# A nanobody against a Campylobacterota DNA-binding protein

A lysine on one of the target's helices is the most distinctive residue of this site. It offers a positive charge at its tip and a hydrocarbon stem for packing, and it lies about a helical turn from a pair of leucines. The target is a DNA-binding protein from Campylobacterota, possibly a single domain of it, and the binder is a 119-residue nanobody. Every verdict on binding comes from a computed assessment of a predicted structure, and nothing is measured.

Target sequence: MENAKPINPKKEKDATRLTTSKLAAQLEMKTNELNKKLVLLGYLEKKNKNFYLTQEGKKAGGTTKSTGTRAYVLWDASMLEKLKEPMA

Starting nanobody: QVQLAETGGGLVQPGGARTLSCAASESISSLNLMGWYRQAPGKPRELVAEINTRDMILYGDSLKGRFTISRDNAANTVNLQMNNLAPEDTALYYCNAYLIPRSPLFNYWGQGTQVTVSS

This is the structural model for those sequences.
């Protein structure tokens, strides 16, 4: 590591995980469509126009993050593979 | 080891209707999310409809309300009623199921059934 600033470990962890919007983009879905699918799978629940991680979602690879006044869900990259349409 | 078998495909005239059925080797009440995808030649596979065990439904954007998904627990099938079919609906239709007993997520697909809309 040649004199570069240390990489923020939280940012490095976040780079291996995907927000719901980034996950949706890689699945070629609108974020709203993916949110609805995650509710149908039982990984999210919708309350007052917001989506919250369920215990099942946490077990499946979701983590709630907070950056000051906002909270959002980060998903393990493995969630991308699980949600992709299988190629027969 | 969930096996899914699609039936109901075939040739249909424009404006016609068809019902596809997906039979599962296990009870559909234990399959957390089931649904239909389709793929036309040279196009990406796209969502048609999904239904969970609480009858919550998600439809693909391109269907314009012409398709209806339902579960038939007595027949152990998930059915797709397709109305007012047009040539752009010609595709191979696949049944899909997710099983989430705990973790990890398991995803299963049928072999597909062809729907061809032509005169």

Numbering runs sequentially along each chain and follows no antibody scheme. At the start, that lysine, target K37, forms a salt bridge with binder E50 and a hydrogen bond with binder Y37. The leucines, target L40 and L41, meet the nanobody's CDR loops, while target E85 and P86 rest against its framework. Each round mutates the template, meaning the best nanobody so far, and mutations carry forward only when the variant outperforms it.

Round 1. L33Y alters a CDR1 leucine that lies against target K37, L40 and L41. Predicted affinity is lower, and the leucine stays. The variant cannot be placed reliably on the target, possibly because a rigid aromatic ring does not fit the space that leucine fills.

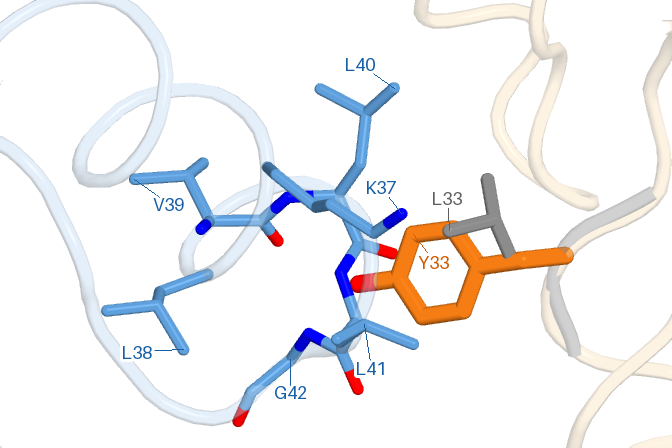
L33Y laid onto the earlier design's pose near target K37, L40 and L41, with the old side chain gray, the new one orange and target residues blue. Only one of the repeated predictions is pictured each time, with dashes for its possible hydrogen bonds; a bond that most other predictions lack is treated as absent in the text.

Round 2. E50D shortens the CDR2 glutamate that both packs against target K37 and pairs with its charge. The variant performs on a par with the template in silico and is not adopted. Binder D50 keeps the salt bridge without the packing, which suggests that charge matters more here than length.

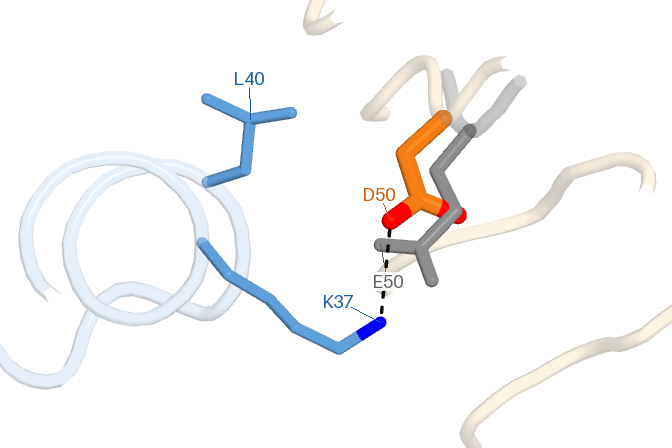
E50D beside target K37 and L40.

Round 3. P104N replaces a CDR3 proline that only grazes target K82. Predicted affinity is higher, and the variant becomes the template. The asparagine merely brushes target Y43, but binder S103 now rests on target K59, while binder W109 loses contact with target P86. Removing the proline's backbone constraint may let the loop settle more favorably.

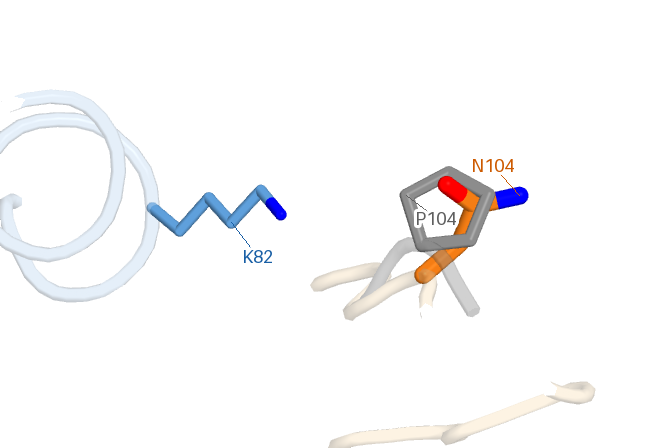
P104N with target K82.

Round 4. E50R reverses the charge of the CDR2 residue paired with target K37. It underperforms in silico and is dropped. The nanobody takes a different pose, in which R50 hydrogen-bonds to target Q26 and the backbone of target A77 and leans on target L80. A positive charge facing the lysine probably disfavors the original arrangement.

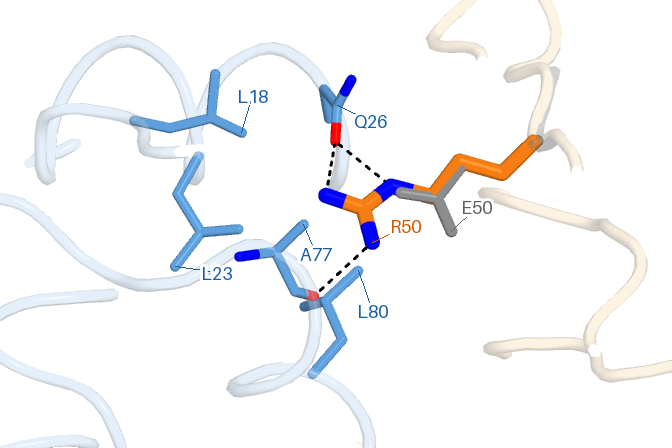
E50R near target Q26, A77 and L80, with the old binder laid onto the new pose.

Round 5. I57W+I100Y+L105E spans two loops. In CDR2, I57 lightly touches target L40; in CDR3, I100 lies against target L41 and Y43, and L105 against target K82. Predicted affinity is far lower, so the template stands. No dependable binding geometry emerges. Added aromatic bulk or a charge in place of a packing leucine could be responsible, but the effects cannot be separated.

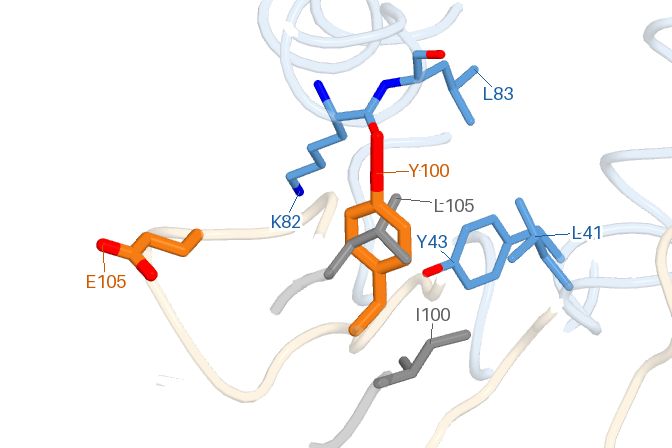
I100Y and L105E with target L41, Y43, K82 and L83.

Round 6. N52V changes the CDR2 asparagine that sits against target L40 and hydrogen-bonds to its backbone. The variant underperforms by a wide margin in silico and is discarded. Its position on the target is uncertain. Valine's branched, nonpolar side chain cannot make that hydrogen bond, a likely part of the cost.

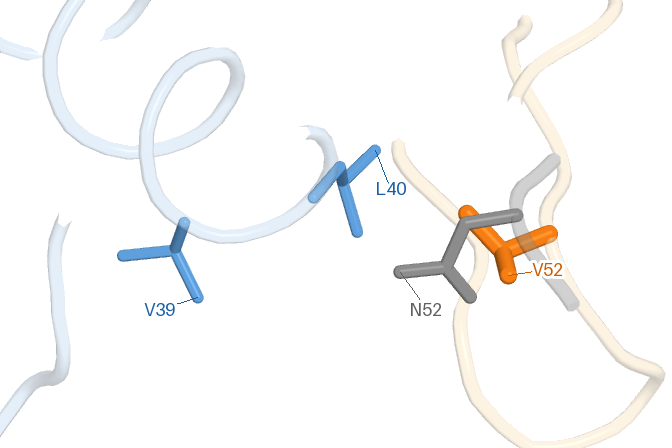
N52V beside target V39 and L40.

Round 7. N32R lengthens a CDR1 residue that makes only glancing contact with target L40. This variant outperforms the template in silico and replaces it. Binder R32 lies along target L41, hydrogen-bonds to its backbone and forms a salt bridge with target E56. Elsewhere, binder W109 regains target P86 and binder I100 leaves target L41. Arginine seems to suit the spot because its stem can cover the leucine while its charged tip reaches polar partners.

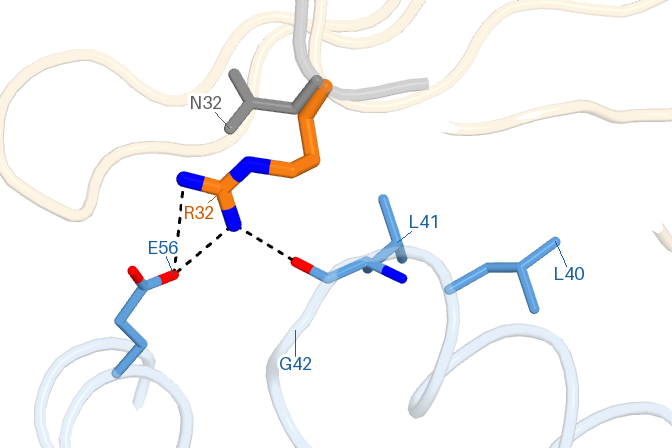
N32R with target L40, L41, G42 and E56.

Round 8. N52Y puts an aromatic ring in place of the CDR2 asparagine bonded to the backbone of target L40. Predicted affinity falls, and the asparagine is retained. The tyrosine scarcely reaches that leucine. Binder R32 shifts its hydrogen bond from the backbone of target L41 to that of L40 and loses target E56, although binder E50 gains packing against target K37. Taken with the valine result, this suggests that the position needs a compact polar side chain.

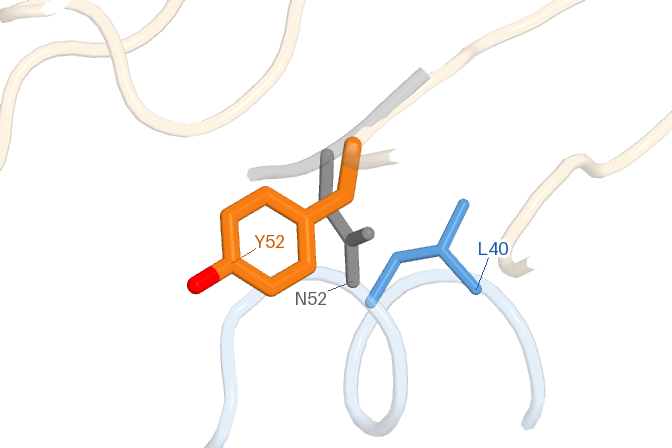
N52Y beside target L40.

Round 9. R54A trims a CDR2 arginine that has no persistent contact with the target. Predicted affinity is essentially unchanged, and so the template remains. Alanine finds no partner either, as befits a position that appears to contribute little.

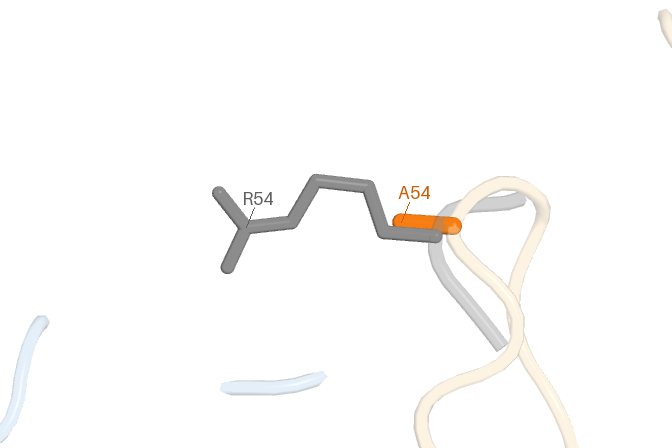
R54A, with no target residue close enough to be drawn.

Round 10. D55N removes the charge from the next CDR2 residue, which also lacks a stable target contact. The result is a tie in silico, and the mutation is set aside. The asparagine is equally unengaged, so this charge seems unimportant to the interface.

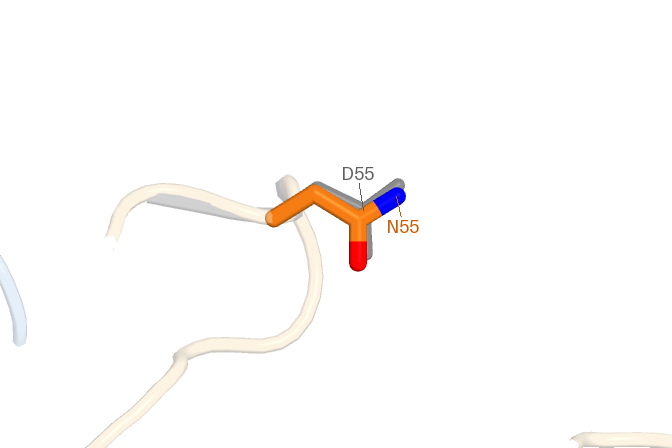
D55N, with no target residue near enough to show.

Round 11. D55N+L58I+P101I combines that mutation with changes at CDR2 L58, which rests on target K36, and CDR3 P101, which has no lasting target contact. Predicted affinity is higher, and all three enter the template. Binder I58 touches target K36, K37 and L40, and binder L105 gains contact with target L41, while binder N55 and I101 remain unengaged. Broader packing or a less constrained CDR3 could explain the gain, but this round isolates neither.

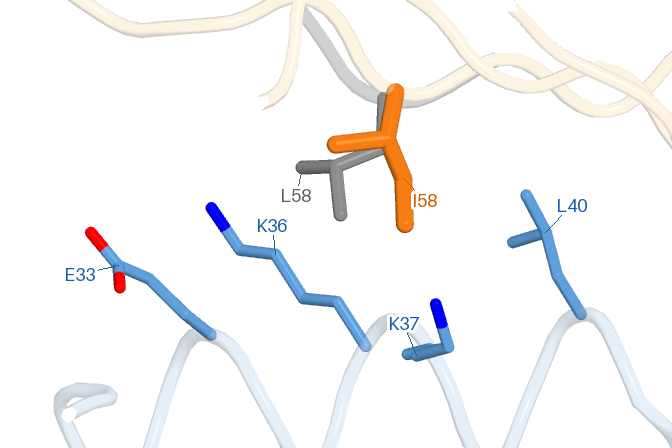
L58I with target E33, K36, K37 and L40.

Round 12. I58L reverts the CDR2 isoleucine lying across target K36, K37 and L40. The variant matches the template in silico, and isoleucine stays. Leucine touches only target K36, and binder Y98 loses a hydrogen bond to target K37, at no evident cost. Since D55N alone is also neutral, P101I becomes the likeliest source of the previous gain, though it is not tested by itself.

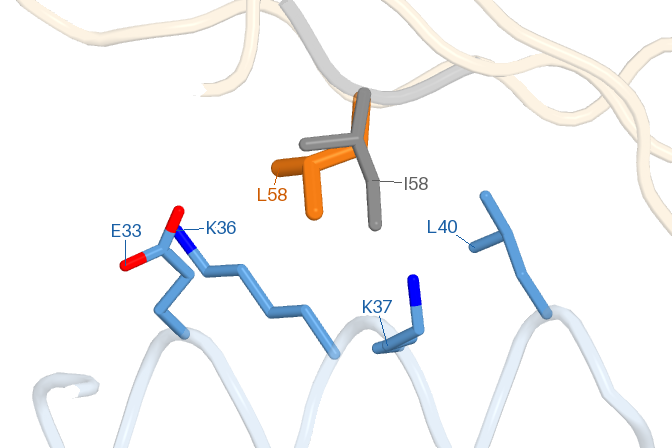
I58L with target E33, K36, K37 and L40.

Round 13. S103A removes the hydroxyl from the CDR3 serine resting on target K59. Predicted affinity holds level, and serine is kept. Alanine makes the same contact, so the hydroxyl appears dispensable.

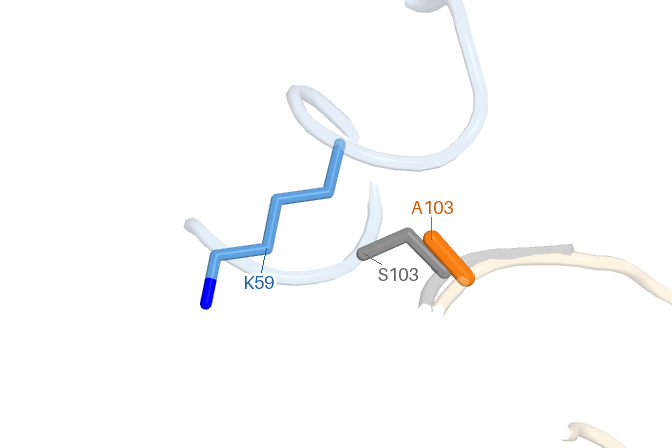
S103A beside target K59.

Round 14. L99R introduces a charge at a CDR3 position with no regular target partner. The variant neither outperforms nor underperforms in silico and is not carried forward. The arginine also makes no sustained contact, which probably explains the indifference.

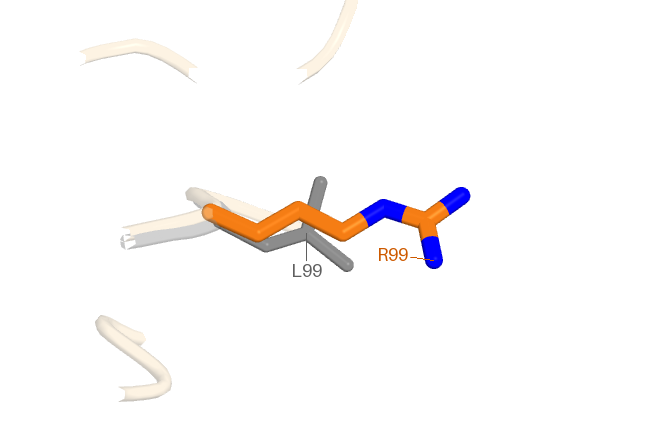
L99R, with no target residue within drawing range.

Round 15. R32N+Y98H+N104P restores two starting residues and shrinks a CDR3 ring. In the template, R32 engages target L41 and E56, and N104 skims target K82. Binder Y98 hydrogen-bonds to target K37 and lies against target K37, L41 and L83. Predicted affinity is lower, and none of the mutations is kept. Histidine preserves the tyrosine's contacts, but binder N32 only brushes target L40 and binder P104 has no stable partner. Binder S103 and L105 lose their packing with target K59 and L41, respectively. New contacts from binder L47 and D61 to target E33, and from binder N107 to the backbone of target L83, do not compensate. The reversions are plausible causes, since each undoes an earlier gain, but the effect of Y98H is unresolved.

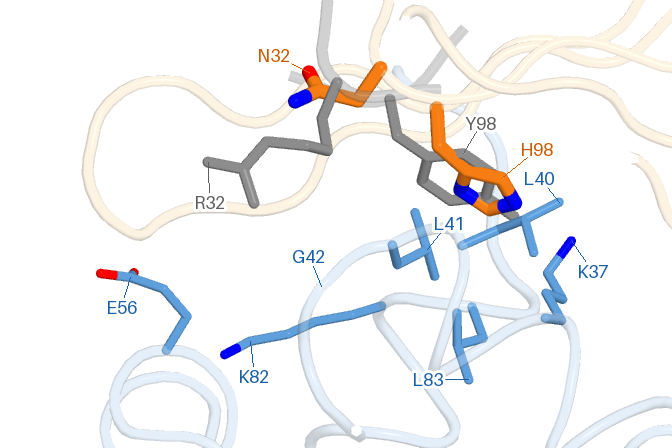
Y98H and R32N with target K37, L40, L41, E56 and L83.

Round 16. L33W places the largest aromatic side chain where the CDR1 leucine meets target K37, L40 and L41. Predicted affinity drops sharply, leaving the template as it is. As with tyrosine, no trustworthy pose is found. The heavier penalty for the bigger ring is consistent with a tight limit on space.

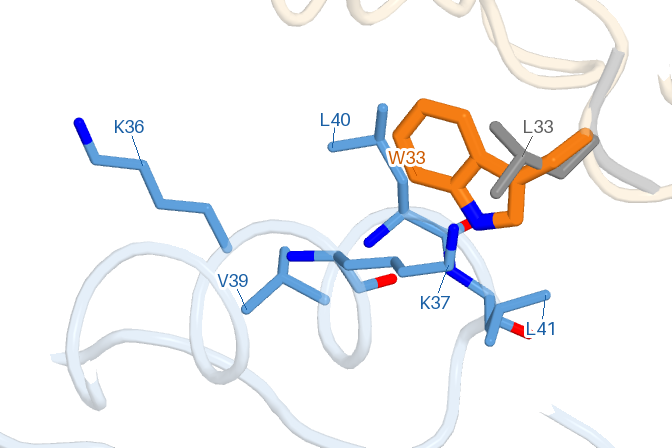
L33W laid onto the earlier design's pose near target K37, L40 and L41.

Round 17. I100V shortens the CDR3 isoleucine that leans on target Y43. The two versions are about equal in silico, and isoleucine remains. Valine hardly reaches the ring, so close packing here seems to add little.

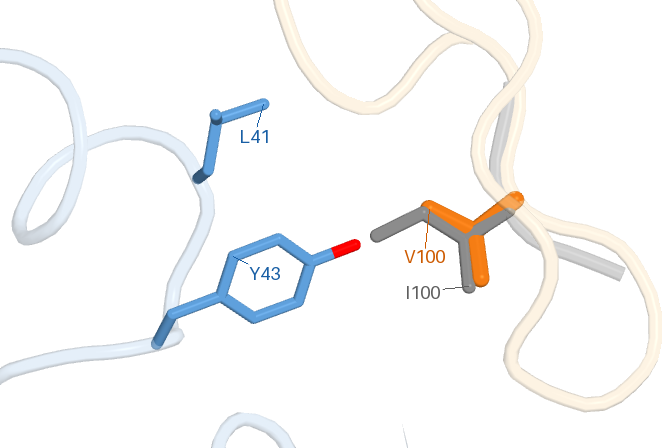
I100V with target L41 and Y43.

Round 18. R54K exchanges one basic residue for another in CDR2, where the arginine now just grazes target V39. There is no appreciable change in predicted affinity, and the template is retained. Lysine holds no contact, which, as with alanine, points to a peripheral position.

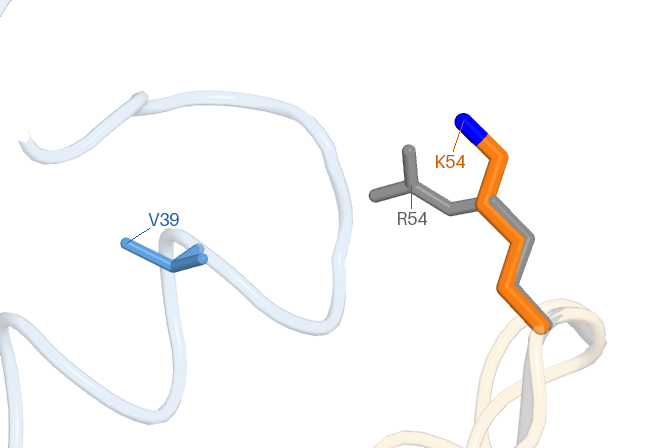
R54K beside target V39.

Round 19. N104P on its own returns proline to CDR3, where the asparagine is in faint contact with target K82. The variant underperforms in silico, and asparagine stays. The proline has no lasting partner, binder L105 loses target L41, and binder S103 trades its packing against target K59 for a hydrogen bond to that residue's backbone. This mirrors round 3 and suggests that the position acts through the shape of the loop.

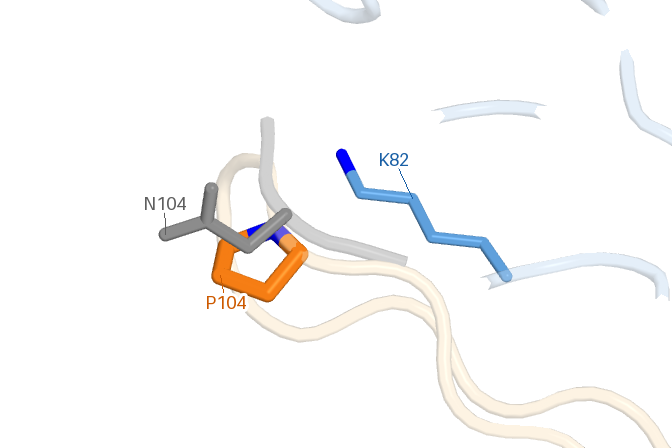
N104P with target K82.

The best design is the template from round 11, which carries N32R+D55N+L58I+P101I+P104N. Its predicted affinity is far higher than that of the starting nanobody, and its interface is modelled with confidence.

Final nanobody: QVQLAETGGGLVQPGGARTLSCAASESISSLRLMGWYRQAPGKPRELVAEINTRNMIIYGDSLKGRFTISRDNAANTVNLQMNNLAPEDTALYYCNAYLIIRSNLFNYWGQGTQVTVSS

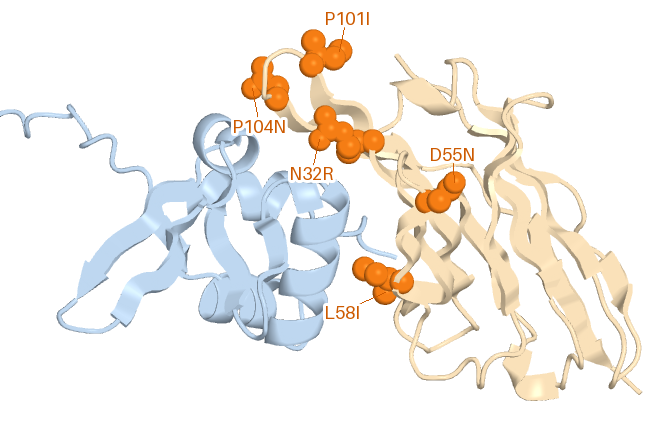
The whole final complex, with the target pale blue, the binder pale orange and the side chains that differ from the start as orange spheres.

On this target, the predictions favor a binder that surrounds target K37 and covers target L40 and L41. The lysine calls for an acid at binder position 50, either glutamate or aspartate, and in the final model it also hydrogen-bonds to binder Y37 and Y98. Around the leucines, the binder does best with leucine at 33, asparagine at 52 to bond with the target backbone, and arginine at 32 to reach both that backbone and target E56. Binder M56, I58 and L105 add nonpolar packing, and the framework rests on target E85 and P86.

In CDR3, the predictions prefer asparagine to proline at 104 and, less certainly, isoleucine to proline at 101. They are indifferent to the single mutations tried at binder positions 54, 55, 58, 99, 100 and 103. The changes they disfavor are large aromatic rings at 33, arginine at 50, valine or tyrosine at 52, and the combination I57W+I100Y+L105E.